Interviewer: The target is a YCII-related domain-containing protein from Polyporaceae.

Target sequence: MSQADWTPPTYKHNYFLVYIPDVPNAQRSKHHDAHIKHSLPLIQNGTIKLGGALLPQTSKTTDPDVLKNVIGSWIILRAESIEKAWETIKQDPFYTSGEVWDTEKITVTPAYTGMPEVKFD

Starting minibinder: SNRERLEIEKAQLEAKLAELQRAAKDAEDNGDTDSEAYFMLLVQIVLTEDRIKKVEEELRKQQ

Folding the sequences together gives this model.
Amino acid sequence: MSQADWTPPTYKHNYFLVYIPDVPNAQRSKHHDAHIKHSLPLIQNGTIKLGGALLPQTSKTTDPDVLKNVIGSWIILRAESIEKAWETIKQDPFYTSGEVWDTEKITVTPAYTGMPEVKFD
Amino acid sequence: SNRERLEIEKAQLEAKLAELQRAAKDAEDNGDTDSEAYFMLLVQIVLTEDRIKKVEEELRKQQ
């Protein structure tokens, strides 16, 4: 291999950064059980690779009460295409209820990680 | 040794799993299961169980 042949790694799967703000007065508690039941298998099988809650601009993740004021969701989603990524998102009870996720503000962007092995704390 | 390292990791994961299961049980007993914290507990439980299975698999390869 010559010096000029190095290239960034090629990953086996496609991943998408999904940014999902909530509607005002989102009814997360009402749909929470359905969302969990939908999401846990997807997390376990690697379809949802990483994810969590979006927080207000003033939040500090060092605050033990930080999760009391959630304003959306974010995920790194495995899918074979952007169309399949959207199909997965649209099946979530937070999407289908119309009362949690702001479906007009969701963004889905293909994403390439430079730090595939990073762990928090 | 590699076996010793894996046994220590397994014990640490099992202790972590027990703590998570107690916290989830407490939340369930108190009816406090509609929160993001409870969801995170369930996620951590399933991922910890998966990691324990992988460590057990590696230990079997050491035998």

Designer: All structures and binding outcomes here are computed, not measured.

Interviewer: What do the binder mutations Asp34→Lys, Ser35→Thr and Val43→Ala do?

Designer: Together they are expected to help, making this candidate the current lead. In the binder's loop, Asp34 rested against target Ser29, whereas Lys34 forms a salt bridge with target Asp33. Thr35 keeps a backbone hydrogen bond to target His32, and Ala43 still touches target Ile43. The new charge pair may explain the gain, but no mutation is tested alone.

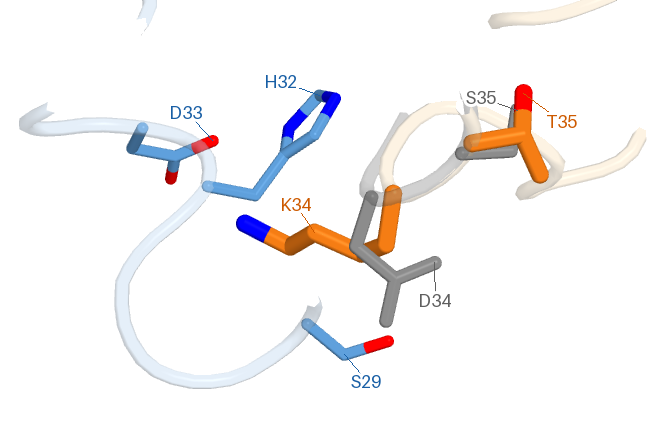
Asp34→Lys and Ser35→Thr near target Ser29, His32 and Asp33, with old side chains gray, new ones orange and target residues blue. In every panel, a dashed line is a polar contact in that particular model; the text counts only contacts that most of the models share.

Interviewer: What about Ala37→Glu with Phe39→Pro, in the binder's second helix?

Designer: That ranks far lower, with no reliable bound structure. Ala37 only grazed target Leu67, but Phe39 nestled among target His35, Ile36, Ser39, Leu40 and Ile43. Proline removes that ring and tends to disrupt helices, so it is the likelier cause.

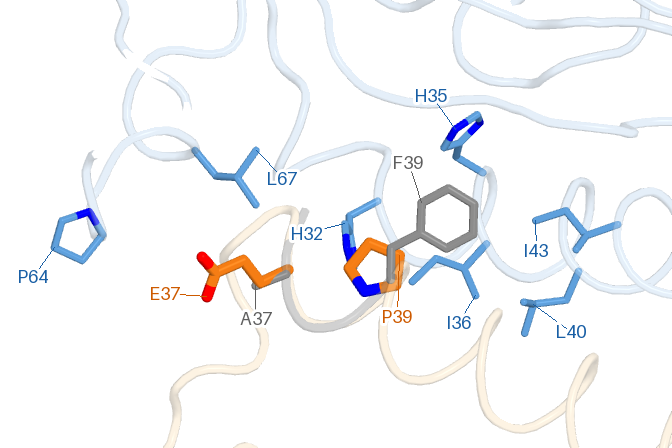
Phe39→Pro and Ala37→Glu, overlaid on the earlier pose, near target His35, Ile36, Leu40, Ile43 and Leu67.

Interviewer: And Glu36→Lys alone?

Designer: It is predicted to bind much more weakly, and its placement becomes uncertain. Glu36 paired with target Arg28 while touching target Ala53 and Leu67. Reversing the charge probably turns attraction into repulsion.

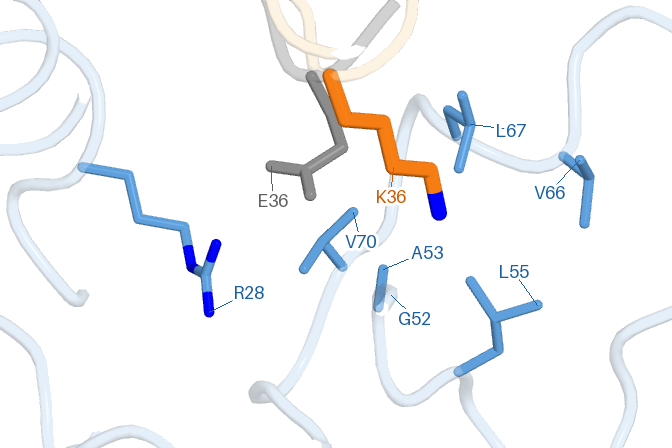
Glu36→Lys, overlaid on the earlier pose, near target Arg28, Ala53 and Leu67.

Interviewer: How do Glu36→Ile, Ala37→Phe and Ala43→Tyr fare?

Designer: They underperform badly in silico, leaving no dependable pose. Isoleucine cannot form the salt bridge to target Arg28, and rings replacing the alanines could crowd target Leu67 and Ile43. These effects cannot be separated.

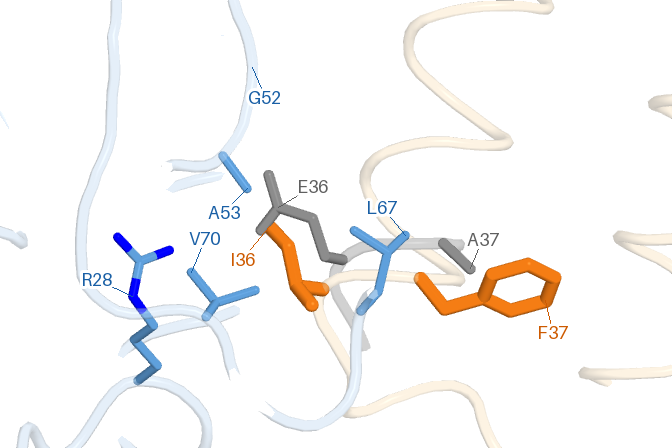
Glu36→Ile and Ala37→Phe near target Arg28, Ala53, Leu67 and Val70.

Interviewer: Suppose Glu36→Lys comes with Phe39→Met.

Designer: The pair is expected to reduce affinity sharply, and no convincing complex emerges. Lys36 does that on its own, so we learn little about whether flexible methionine can replace the ring against target Ile36 and its neighbors.

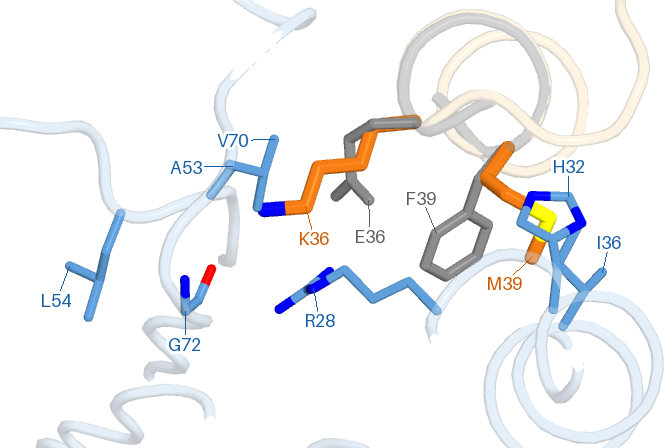
Glu36→Lys and Phe39→Met, overlaid on the earlier pose, near target Arg28, His32 and Ile36.

Interviewer: And Glu36→Gln with Phe39→Val?

Designer: This candidate ranks far lower, its binding geometry unresolved. Glutamine keeps glutamate's shape without the charge that attracts target Arg28, while valine is probably too short to cover Phe39's patch. Either loss could matter.

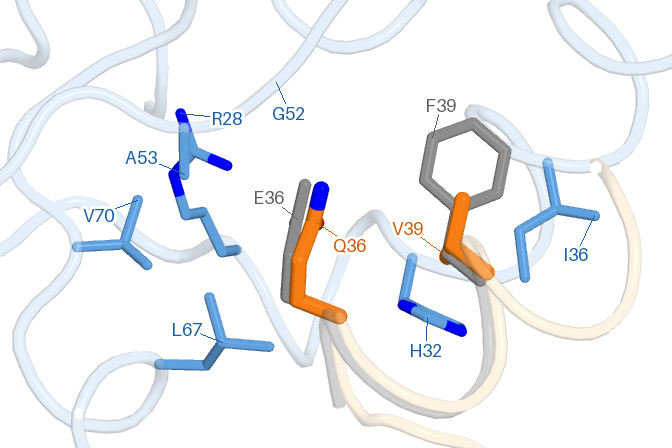
Phe39→Val and Glu36→Gln near target Arg28, His32 and Ile36.

Interviewer: Farther along that helix, what comes of Val46→Leu and Leu47→Phe?

Designer: They are expected to hurt. Leu46 presses against target Leu40 and Gln44, which valine only brushed, and Phe47 keeps leucine's contact with target Ile43. However, binder Ala43 loses that same partner, so the added bulk may shift the helix.

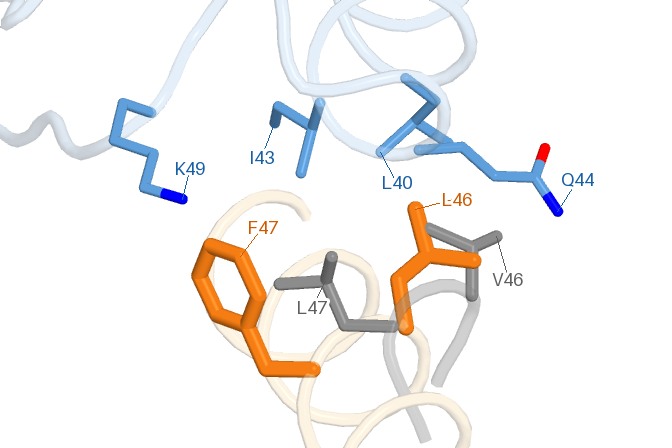
Val46→Leu and Leu47→Phe near target Leu40, Ile43 and Gln44.

Interviewer: What happens with Lys34→His, Tyr38→Phe and Asp50→Glu?

Designer: The ranking is about the same, so the current lead stays. His34 replaces the salt bridge to target Asp33 with a hydrogen bond. The ring at 38 is marginal either way, skimming target His32 before and Ile36 after. Glu50 hydrogen-bonds to target Gln44, which aspartate scarcely reached. Gains and losses may cancel.

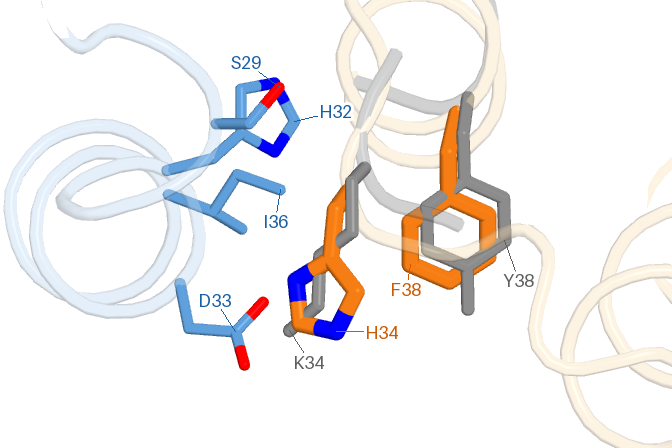
Lys34→His and Tyr38→Phe near target His32, Asp33 and Ile36.

Interviewer: What does Met40→Phe do in the second helix?

Designer: It is predicted to bind more tightly and becomes the current lead. Methionine lay against target Leu67, and phenylalanine also reaches Gly52 and Ala53 on a target strand. Those small residues plausibly leave room for a flat ring. The gain comes even though binder Glu36 loses touch with target Ala53 and Leu67.

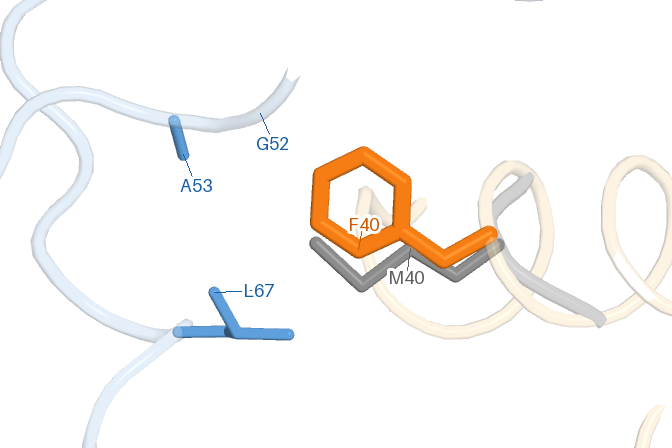
Met40→Phe near target Gly52, Ala53 and Leu67.

Interviewer: And Arg22→Ala, in the binder's first helix?

Designer: It ranks about level and is not kept. Neither side chain makes lasting contact with the target.

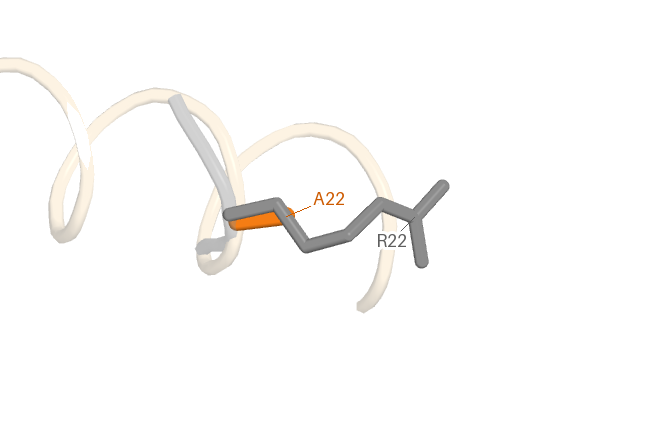
Arg22→Ala, with no target residue close enough to draw.

Interviewer: Glu14→Gln, in the same helix?

Designer: Predicted binding is essentially unchanged, so Glu14 stays. Neither residue engages the target, which probably makes the charge unimportant here.

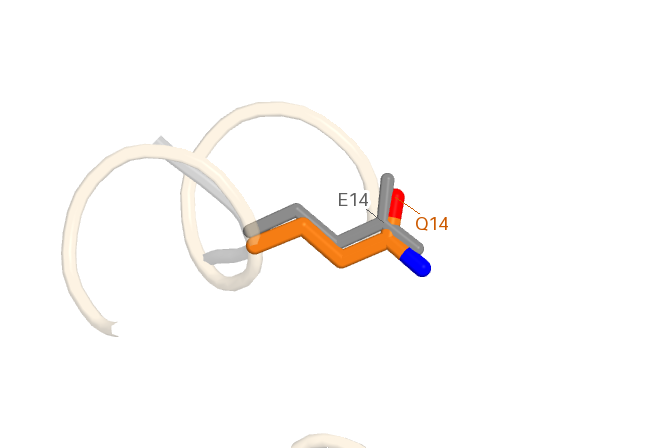
Glu14→Gln, with no target residue near enough to show.

Interviewer: How does Arg22→Ala fare alongside Asp50→Asn?

Designer: This candidate outperforms the current lead in silico and replaces it. Asp50 hardly touched target Gln44, whereas Asn50 hydrogen-bonds to its backbone, and binder Val46 now settles against Gln44 too. Asparagine's amide can donate a hydrogen bond, which aspartate normally cannot. Since Ala22 alone made no difference, Asn50 probably supplies the gain.

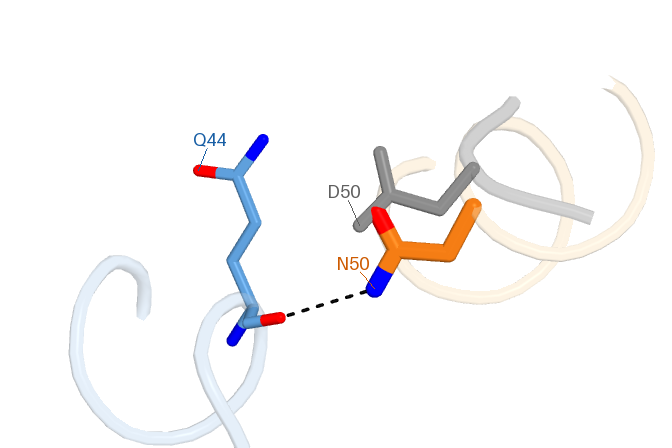
Asp50→Asn beside target Gln44.

Interviewer: What about Lys34→Tyr with Leu47→Ile?

Designer: These are expected to reduce affinity. Tyr34 gives up the salt bridge to target Asp33 and merely brushes target Ser29 and His32. Ile47 still meets target Ile43, but binder Ala43 no longer does. Either change could be responsible.

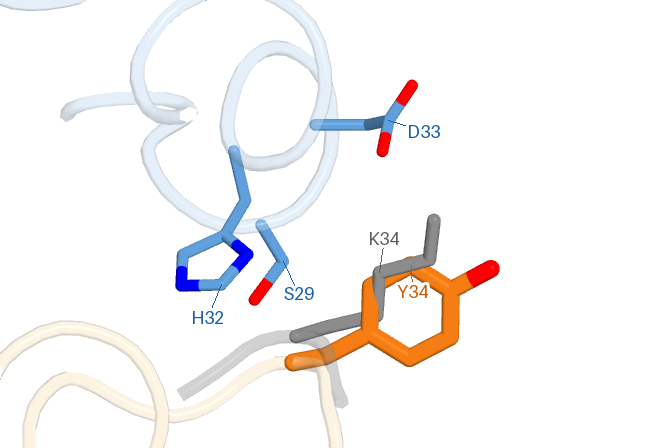
Lys34→Tyr near target Ser29, His32 and Asp33.

Interviewer: And Glu36→Leu with Phe40→Glu?

Designer: The candidate ranks lower. Leu36 trades the bridge to target Arg28 and contact with Val70 for packing on target Leu67. Glu40 only grazes Leu67 and abandons target Gly52, and its charge likely suits that nonpolar surface poorly. Binder Leu42 also loses target Ile36. A pose survives, though, so the Arg28 bridge is not strictly required.

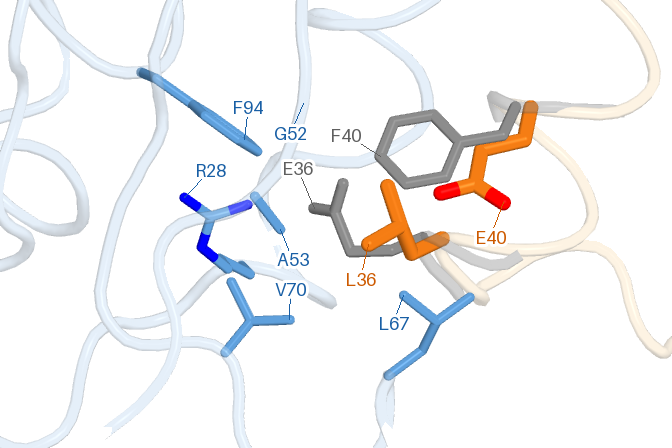
Glu36→Leu and Phe40→Glu near target Arg28, Gly52, Leu67 and Val70.

Interviewer: What is the result of Phe40→Tyr and Leu41→Thr?

Designer: They are expected to enhance affinity, and both enter the current lead. Phe40 lay against target Gly52 and Leu67. Tyr40 keeps Leu67 and hydrogen-bonds to the backbone of target Ala53, while binder Glu36 regains Leu67. Neither residue at 41 holds a steady target contact, so tyrosine's hydroxyl is the likelier contributor, though it is not tested alone.

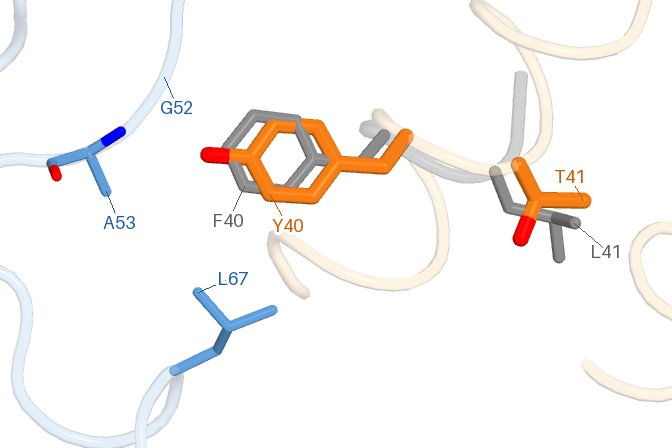
Phe40→Tyr and Leu41→Thr near target Gly52, Ala53 and Leu67.

Interviewer: How about Tyr38→Phe with Phe39→Ile?

Designer: That is predicted to bind more weakly. Either ring at 38 rests on target Ile36. Ile39, however, reaches only target His32 and Ile36, losing Phe39's contacts with His35, Ser39, Leu40 and Ile43. The reduced coverage probably explains the drop.

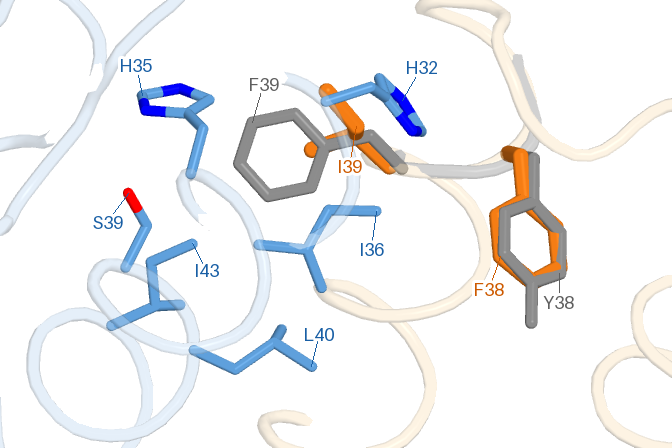
Phe39→Ile and Tyr38→Phe near target His32, His35, Ile36, Ser39, Leu40 and Ile43.

Interviewer: And Leu47→Ala with Asn50→Arg?

Designer: They are expected to hurt greatly. Ala47 barely reaches target Ile43, which leucine covered. Arg50 loses the hydrogen bond to target Gln44 and brings positive charge near target Lys49. Binder Tyr40 gains target Gly52 and Val46 gains target Ile43, but Phe39 loses target Leu40 and Ala43 loses target Ile43. Poorer packing and repulsion may both contribute.

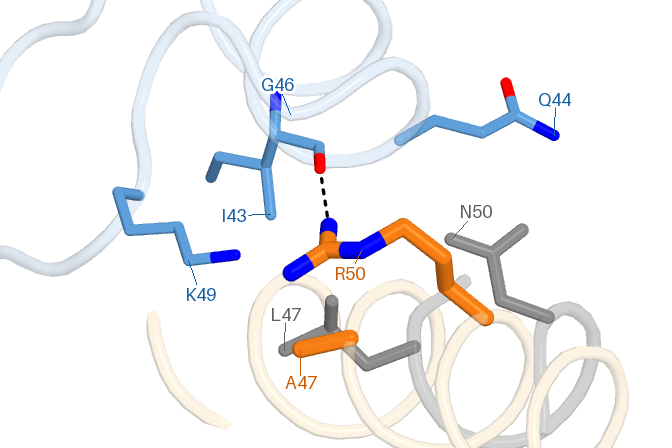
Asn50→Arg and Leu47→Ala near target Ile43, Gln44 and Lys49.

Interviewer: Which design is best overall?

Designer: The one carrying Arg22→Ala, Asp34→Lys, Ser35→Thr, Met40→Tyr, Leu41→Thr, Val43→Ala and Asp50→Asn. It ranks far higher than the starting design, with a confidently predicted interface.

Final sequence: SNRERLEIEKAQLEAKLAELQAAAKDAEDNGDTKTEAYFYTLAQIVLTENRIKKVEEELRKQQ

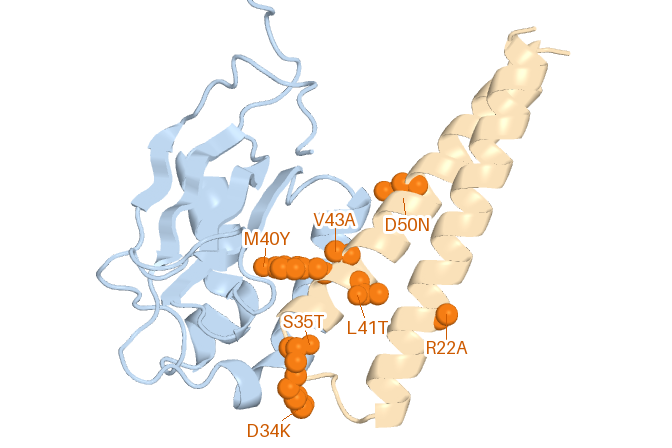
The final complex, with the target pale blue, the binder pale orange and side chains that differ from the start as orange spheres.

Interviewer: What does this target want from a binder?

Designer: The predictions favor an aromatic pair on the binder's second helix: Phe39 across the target surface from His35 to Ile43, and a ring at 40 against target Leu67, preferably tyrosine bonding to the Ala53 backbone. Binder Tyr38, Leu42, Ala43 and Leu47 extend the packing over target Ile36, Leu40 and Ile43.

Around that core, they favor matched polar partners: binder Glu36 for target Arg28, Lys34 for target Asp33, and Asn50 for the backbone of target Gln44. Binder Thr33 and Thr35 add backbone hydrogen bonds to target His32.

They most directly disfavor lysine at binder position 36. Evidence from combined mutations also argues against proline or smaller side chains at 39, negative charge at 40, extra bulk at 37, 43, 46 or 47, alanine at 47, and positive charge at 50 near target Lys49.